# Designing an antibody Fv against a DUF3768 domain-containing protein

The target, a DUF3768 domain-containing protein from Alphaproteobacteria: MLTTVPDVDRTRALNDILRRSLSGGLLMLTAGVIALGRERQQTILDAIAVYDDFTPDNDPRGEHDFGALEVAGERVFFKIDYYDRAMTGHSPDPADSSITTRMLTVMLAGEY

The starting Fv, numbered sequentially along its heavy (H:) and light (L:) chains: VH: EVQLVESGGGLVQPGGSLRLSCAASGFTFNDYYMHWVRQAPGKGLEWVAAILAAVDDTYYADSVKGRFTISADTSKNTAYLQMNSLRAEDTAVYYCSRDNGLSLGFVWGQGTLVTVSS VL: DIQMTQSPSSLSASVGDRVTITCRASQDISYWLAWYQQKPGKAPKLLIYSASTLESGVPSRFSGSRSGTDFTLTISSLQPEDFATYYCQQYGYGPGTFGQGTKVEIK

The predicted pose of the binder on its target:
């Protein structure tokens, strides 16, 4: 191997893939997002997929695991949480996808 | 249109090697886990391996660890399965598949037959 | 590893019958469960995802439901083209795991 991807860069890449394609993890929509109906849900997911407003202030660890945006007439938050495979607690290593269950949650700001 | 086309199957003796290819089109290859799933004749589906090419993240079923290697060439939108030390129980139709986004399960190719026999 | 236990292994039914196939996960997998139909010599075809949502183009006689770790595929009125093998798959935890299949045969 000429290089290895540092743990934070790997975590960010896995989070970005889940956010963009919903591959490699689980999607959870909160009750408020579900109540908006399928058309607005899809508009929200499309906007999250292209979201790039990560700054040192709102993303201090560089993991891209949280964001906030205005879309479909709502203020929407998304976050990615890292669980162990048994879903009993925090992942021992979020950069190791073999031992991590990654969950993307999409919610209205009032539900956060 | 999403397409997955497997190739490289054939007849091989026990202990031999074979390389399968999965040519992908119609989607952003780096944004999805690519999978190999196999089905022995008259049997059910068994997941084999997966790769996320963006970070070279690979997984293997216990039954193939140490013998099979999954890889990808992003410039060709192609996933590969290098199968070494083949055994009779590896005889199967091998499907390439992709996560169907939005947690929708798999999208499948047509499959390629691997026969491991003396 | 999550095990998916599917029952029955096979069943015989007539056109028009209501058919029920079950799948049990060895642990909680939430709603991340798919059902596939497979005919001989063909790749599996996605029928249902997220436990109960029909894939585009799938007839409404197919339905899916969840009760805890128990999942059910129901065909309300079996048609000649529905004779096939059906698989469940969890796809939320790791690469996914499949049930062993249920063969639906003409009686």
């Amino acid at each position: 191997m000429l290089t290895t991807v540092p743990d934070v860069d790997r975590t960010r890449a896995l989070n970005d893939i889940l956010r963009r394609s919903l591959s490699g993890g689980l999607l959870m929509l909160t009750a408020g997002v579900i109540a908006l109906g399928r058309e607005r849900q899809q508009t929200i997911l499309d906007a999250i997929a292209v979201y790039d407003d990560f700054t040192p202030d709102n993303d201090p660890r560089g993991e891209h695991d949280f964001g906030a945006l205005e879309v479909a007439g709502e203020r929407v938050f998304f976050k990615i949480d890292y669980y162990d495979r048994a879903m009993t607690g925090h992942s021992p290593d979020p950069a190791d996808s073999s031992i991590t269950t990654r969950m993307l949650t999409v919610m209205l700001a009032g539900e956060y | 249109e999403v397409q997955l086309v497997e190739s490289g199957g054939g007849l091989v003796q026990p202990g031999g090697s074979l390389r399968l290819s999965c040519a992908a089109s119609g989607f952003t290859f780096n944004d999805y886990y690519m999978h190999w799933v196999r089905q022995a004749p008259g049997k059910g589906l068994e997941w084999v391996a997966a790769i996320l090419a963006a970070v070279d993240d690979t997984y293997y079923a216990d039954s193939v660890k140490g013998r099979f290697t999954i890889s990808a060439d992003t410039s060709k939108n192609t996933a590969y399965l290098q199968m070494n030390s083949l055994r009779a129980e590896d005889t199967a139709v091998y499907y390439c598949s992709r996560d169907n986004g939005l947690s929708l399960g798999f999208v499948w190719g047509q499959g390629t037959l691997v026969t491991v026999s003396s | 590893d999550i095990q998916m236990t599917q029952s029955p292994s096979s069943l015989s039914a007539s056109v028009g019958d209501r058919v029920t196939i079950t799948c049990r996960a060895s642990q909680d997998i939430s709603y991340w469960l798919a059902w596939y139909q497979q005919k001989p010599g063909k790749a599996p075809k996605l029928l249902i995802y997220s436990a109960s949502t029909l894939e585009s183009g799938v007839p409404s006689r197919f339905s899916g439901s969840r009760s805890g770790t128990d999942f059910t595929l129901t065909i309300s009125s079996l048609q000649p083209e529905d004779f096939a093998t059906y698989y469940c798959q969890q796809y939320g935890y790791g690469p996914g795991t499949f049930g062993q299949g249920t063969k639906v045969e003409i009686k």

All structures and outcomes here are computed predictions of binding, and none is measured.

## CDR-H1 and CDR-H2

The first candidate changes H:tyrosine 32 to methionine and is strongly disfavored by the calculation. In the starting design, this CDR-H1 ring rests against target Ser21. With methionine the model cannot place the antibody reliably, which suggests that a flexible chain is a poor stand-in for the ring.

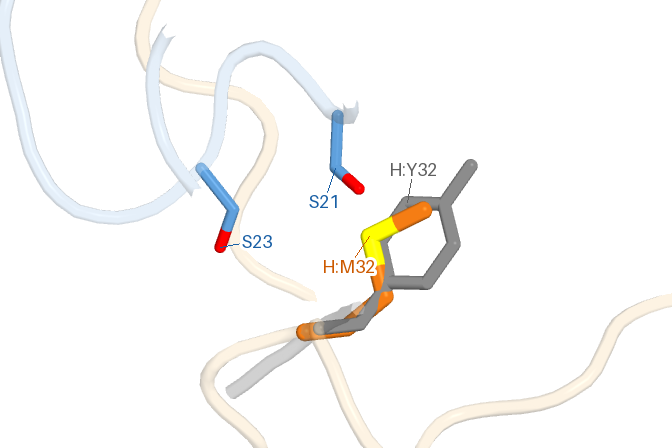
H:tyrosine 32 (gray) to methionine (orange), with target Ser21 and Ser23 in blue. Here and below, any dashes link polar atoms that lie close in one sampled model; the text counts only contacts that most of the models share.

Changing H:aspartate 57 to glutamine is predicted to be harmful. The aspartate, in CDR-H2, forms a salt bridge with target Arg10 and a hydrogen bond with target Ser97. Glutamine gives no dependable complex to inspect, but since it can still hydrogen-bond, the missing charge is the likely cause.

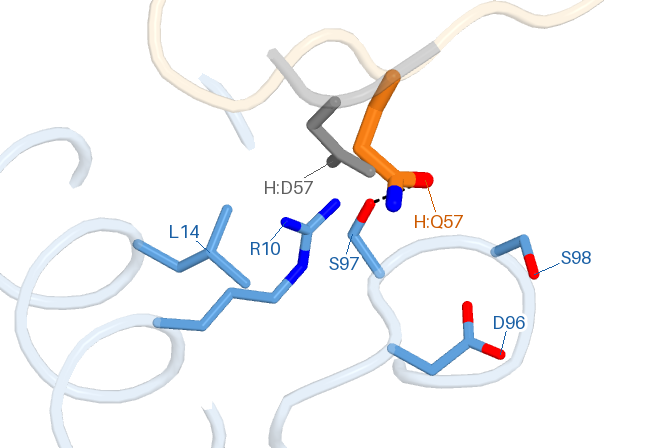
H:aspartate 57 to glutamine, near target Arg10, Asp96 and Ser97.

Substituting H:tyrosine 33 to tryptophan in CDR-H1 is predicted to be harmless, with no gain. Both residues make a backbone hydrogen bond to target Ser23 and lie against target Gly24. The larger ring trades packing on target Ser23 for Ser97, apparently an even exchange. The starting sequence remains the working design.

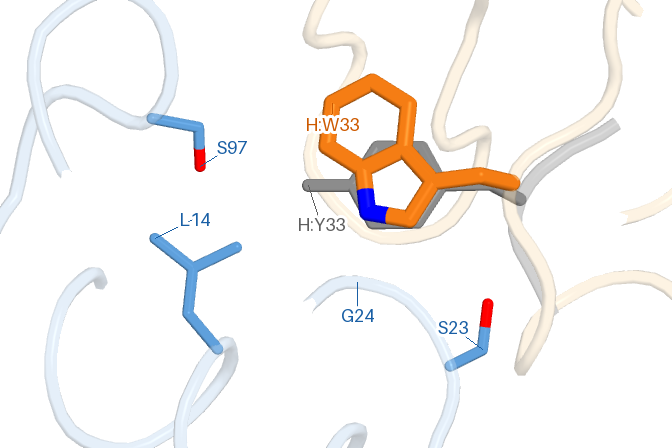
H:tyrosine 33 to tryptophan, with target Ser23, Gly24 and Ser97.

## The CDR3 loops and the surface around target Arg10

The calculation disfavors H:serine 103 to aspartate. This CDR-H3 serine has no persistent contact with the target, and the candidate's binding mode is uncertain, so contacts do not explain the result. A charge may be costly so near the target's leucines.

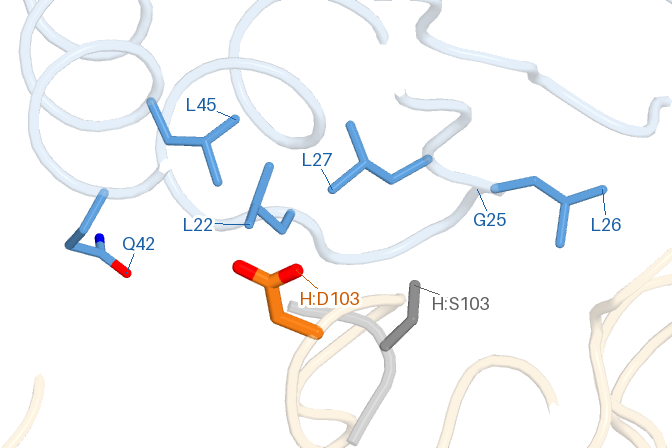
H:serine 103 to aspartate, near target Leu22, Leu26, Leu27 and Leu45.

In CDR-L3, L:tyrosine 93 to valine leaves the prediction about the same and is not kept. Tyrosine leans on target Met87 and Thr101, whereas the shorter valine makes no lasting contact. That packing seems to contribute little.

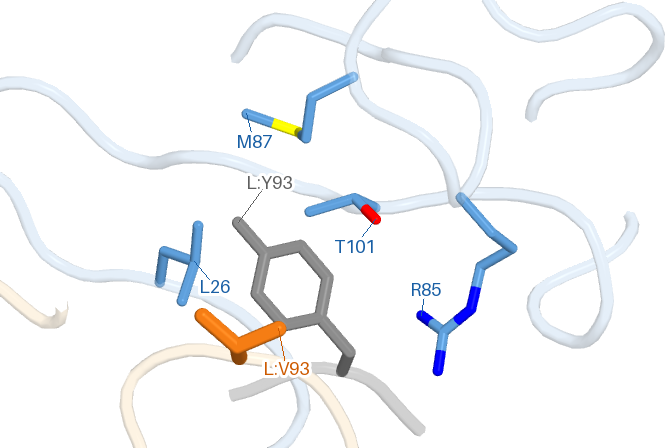
L:tyrosine 93 to valine, with target Arg85, Met87 and Thr101.

The substitution of H:valine 55 to aspartate in CDR-H2 is predicted to be very harmful. Valine makes a backbone hydrogen bond to target Arg10, and with aspartate the model settles on no clear complex. A nearby arginine might seem to invite an acid, but target Ala13 and Leu14 probably make this spot too nonpolar for one.

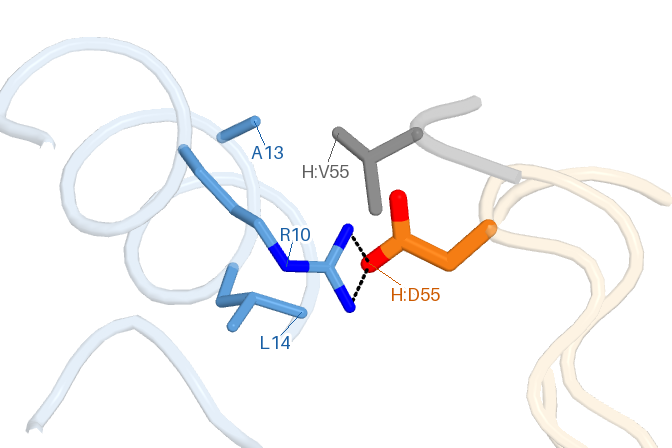
H:valine 55 to aspartate, beside target Arg10, Ala13 and Leu14.

Changing H:aspartate 57 to arginine is strongly disfavored. It removes the acid that pairs with target Arg10 and Ser97, and no trustworthy arrangement emerges. Together with glutamine, this suggests a charge preference: neutralizing the position gives up an attraction, and making it positive adds repulsion from Arg10.

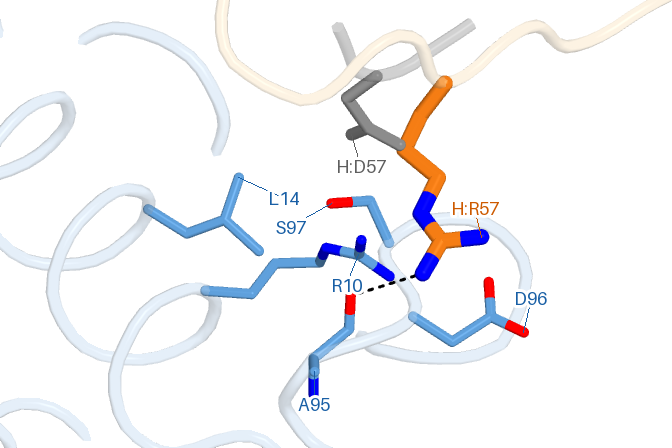
H:aspartate 57 to arginine, with target Arg10, Asp96 and Ser97.

The calculation is indifferent to H:leucine 102 to lysine in CDR-H3. Like leucine, lysine sits against target Leu22, and it adds a hydrogen bond to target Gln42. That bond may only repay the cost of drawing a charge partly out of water. The working design is still the starting one.

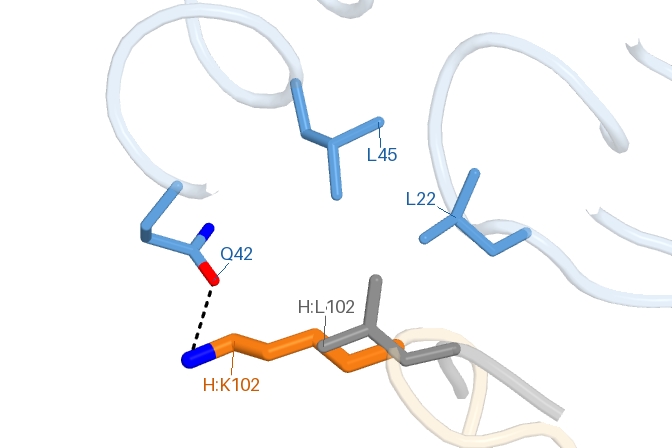
H:leucine 102 to lysine, with target Leu22, Gln42 and Leu45.

## CDR-L3 and the heavy-chain loops

The candidate with L:glycine 92 to proline is strongly favored by the calculation and becomes the working design. This CDR-L3 position hardly meets the target: glycine grazes target Leu26, and proline grazes target Arg85.

The larger changes lie elsewhere. H:Leu102 gains a backbone-to-backbone hydrogen bond with target Gly25, H:Asp99 gains a backbone hydrogen bond to target Ser23, and H:Tyr59 bonds to the backbone of target Ser98. Meanwhile H:Leu102 leaves target Leu22, and L:Tyr93 leaves target Met87. Proline restricts the backbone where glycine frees it, so it plausibly shapes CDR-L3 in a way that reseats neighboring CDR-H3.

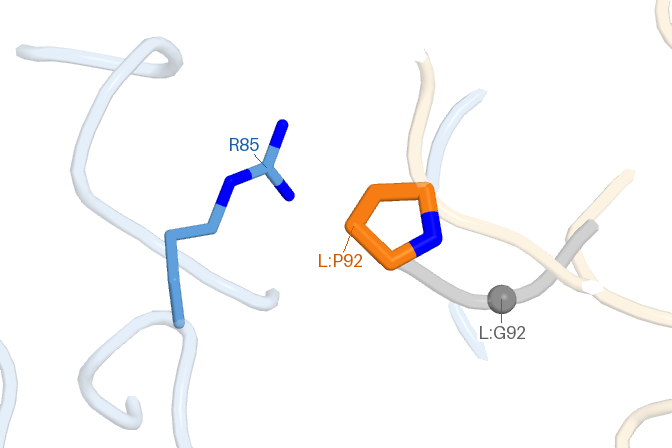
L:glycine 92 to proline near target Arg85, with the old binder superimposed on the new pose.

Changing H:valine 55 to phenylalanine is predicted to be helpful and is carried forward. Valine touches only target Arg10, through packing and a backbone hydrogen bond. Phenylalanine gives up that bond but spreads across target Arg10, Ala13, Leu14 and Ile17. Covering this largely nonpolar helix face appears to outweigh the loss of two further hydrogen bonds, from H:Tyr33 to target Ser97 and from H:Tyr59 to the backbone of target Ser98. The same surface chemistry would account for the result with aspartate.

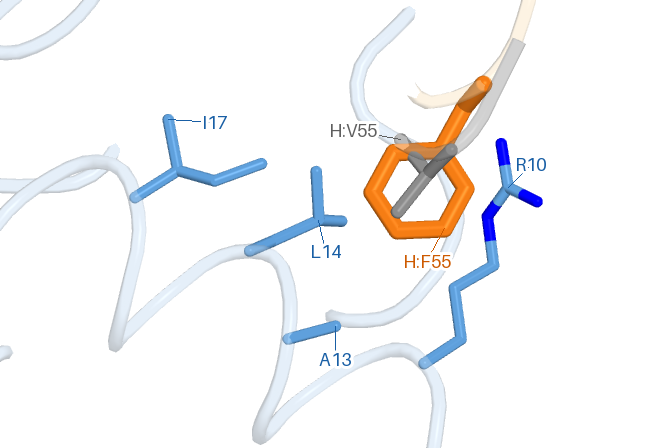
H:valine 55 to phenylalanine, with target Arg10, Ala13, Leu14 and Ile17.

Reverting L:proline 92 to glycine is strongly disfavored. Direct contact stays faint, shifting from target Arg85 and Thr101 to Leu26 and Thr101. However, H:Leu102 loses both its backbone bond and its packing with target Gly25, while H:Asp99 exchanges its backbone bond to target Ser23 for another hydrogen bond and packing there. This supports the idea that proline acts indirectly through CDR-H3.

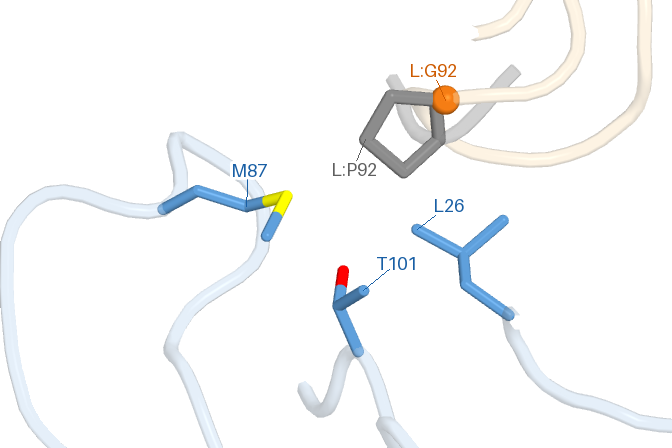
L:proline 92 to glycine, with target Leu26, Met87 and Thr101.

The substitution of H:leucine 102 to glutamine is predicted to be harmful. In the working design, leucine lies across target Gly24, Gly25 and Leu26. Glutamine keeps the backbone bond to Gly25 but packs against target Leu26 and Leu27. Elsewhere, H:Tyr33 regains its bond to target Ser97 and L:Trp32 reaches target Met28, without making up the difference. Lost cover over the two glycines may matter more than polarity itself, since lysine is tolerated in the earlier pose, where this position faces target Leu22.

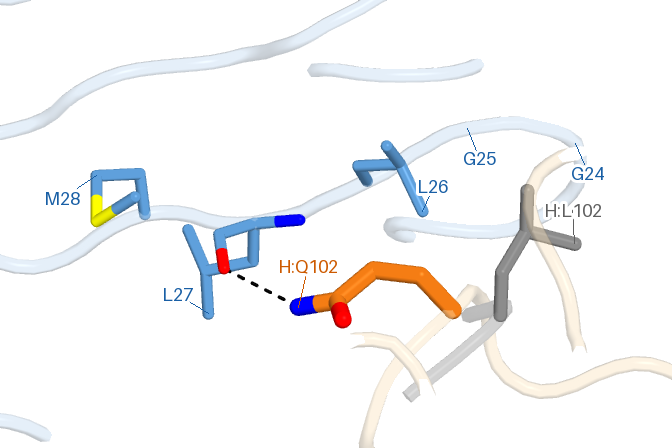
H:leucine 102 to glutamine, along the target stretch from Gly24 to Met28.

## The light-chain loops

In CDR-L2, L:serine 56 to asparagine is predicted to be harmless but no better, so serine stays. Serine has no stable partner on the target, while asparagine hydrogen-bonds to target Arg38. A bond at the rim probably earns little because water can satisfy the same groups.

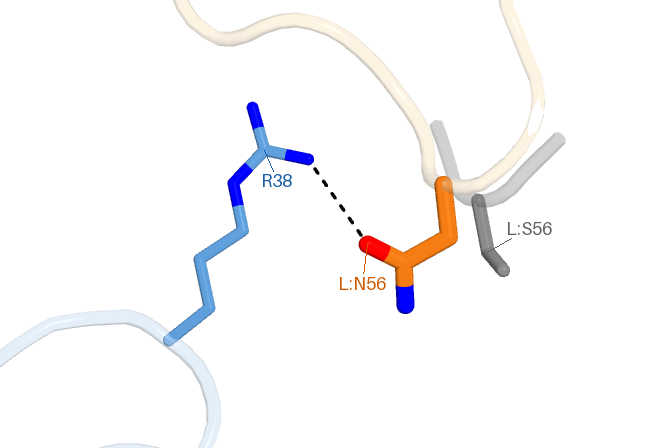
L:serine 56 to asparagine, with target Arg38.

The calculation strongly disfavors L:proline 92 to leucine. Where proline only brushes target Arg85 and Thr101, leucine packs against target Met87. Yet H:Leu102 again loses its bond and packing with target Gly25, and H:Phe55 loses target Ile17. Both glycine and leucine give up the Gly25 contacts, which points to proline's backbone constraint as more important than side-chain bulk.

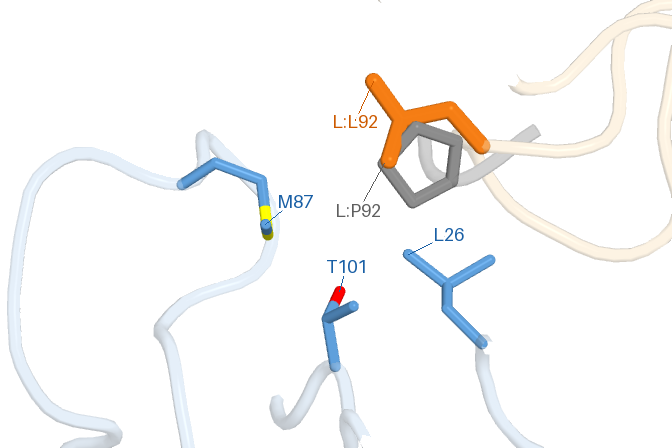
L:proline 92 to leucine, with target Leu26, Met87 and Thr101.

Changing L:tryptophan 32 to glycine in CDR-L1 is predicted to be very harmful. The indole covers a hydrophobic patch of target Leu26, Met87 and Met103, whereas glycine only skims Leu26. The heavy chain loses contacts too: H:Phe55 with target Ile17, H:Asp57 with target Ser97, and the H:Leu102 backbone bond with target Gly25. New contacts from H:Tyr33, H:Leu102 and L:Tyr91 to target Ser97, Leu27 and Leu26, respectively, do not compensate. The large ring likely both buries the patch and steadies the whole pose.

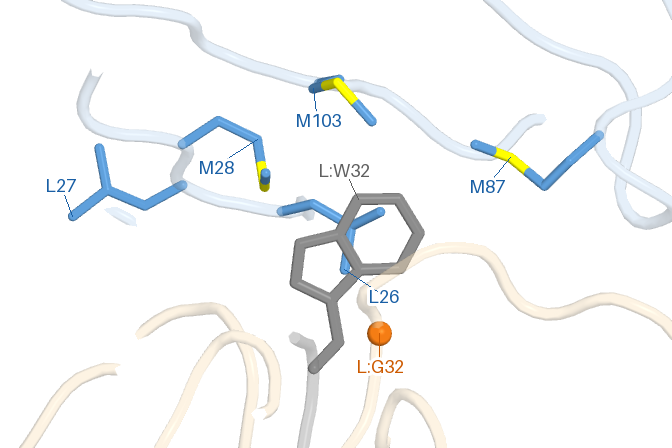
L:tryptophan 32 to glycine, with target Leu26, Met28, Met87 and Met103.

## The whole interface

The best design carries two substitutions, L:glycine 92 to proline and H:valine 55 to phenylalanine. The calculation strongly favors it over the start and models its interface with confidence.

Its sequence: VH: EVQLVESGGGLVQPGGSLRLSCAASGFTFNDYYMHWVRQAPGKGLEWVAAILAAFDDTYYADSVKGRFTISADTSKNTAYLQMNSLRAEDTAVYYCSRDNGLSLGFVWGQGTLVTVSS VL: DIQMTQSPSSLSASVGDRVTITCRASQDISYWLAWYQQKPGKAPKLLIYSASTLESGVPSRFSGSRSGTDFTLTISSLQPEDFATYYCQQYPYGPGTFGQGTKVEIK

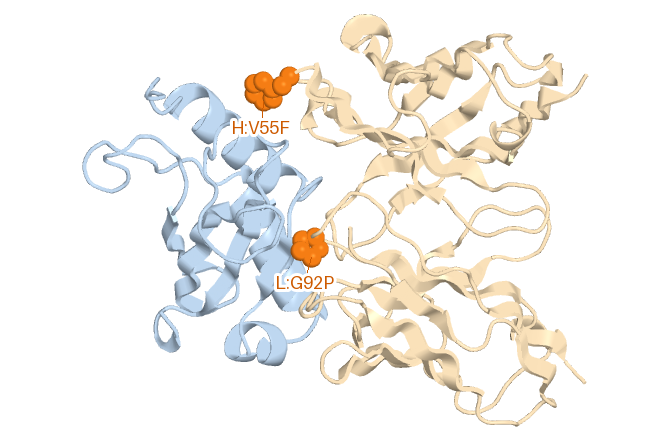
The whole final complex, with the target in pale blue, the binder in pale orange and the side chains that differ from the start as orange spheres.

The predictions favor a binder that covers three largely nonpolar areas of the target. An aromatic ring at H:55 suits the helix face from target Arg10 to Ile17, leucine at H:102 suits target Gly24 to Leu26, and tryptophan at L:32 suits target Leu26, Met87 and Met103. They also favor proline at L:92, apparently because it helps the CDR-H3 backbone pair with target Gly25.

Around these areas, the calculation prefers an acid at H:57 opposite target Arg10 and tyrosine at H:32 against target Ser21, while either tyrosine or tryptophan serves at H:33. The modelled interface also includes a salt bridge from H:Asp31 to target Arg20 and hydrogen bonds from H:Tyr59 to target Ser97 and from H:Asp99 to target Ser23, though no candidate tests those positions.

The predictions argue against acids at H:55 or H:103, glutamine at H:102, removing or reversing the charge at H:57, and giving up the rings at H:32, L:32 or L:92. Extra peripheral hydrogen bonds, to target Arg38 or Gln42, bring no predicted gain.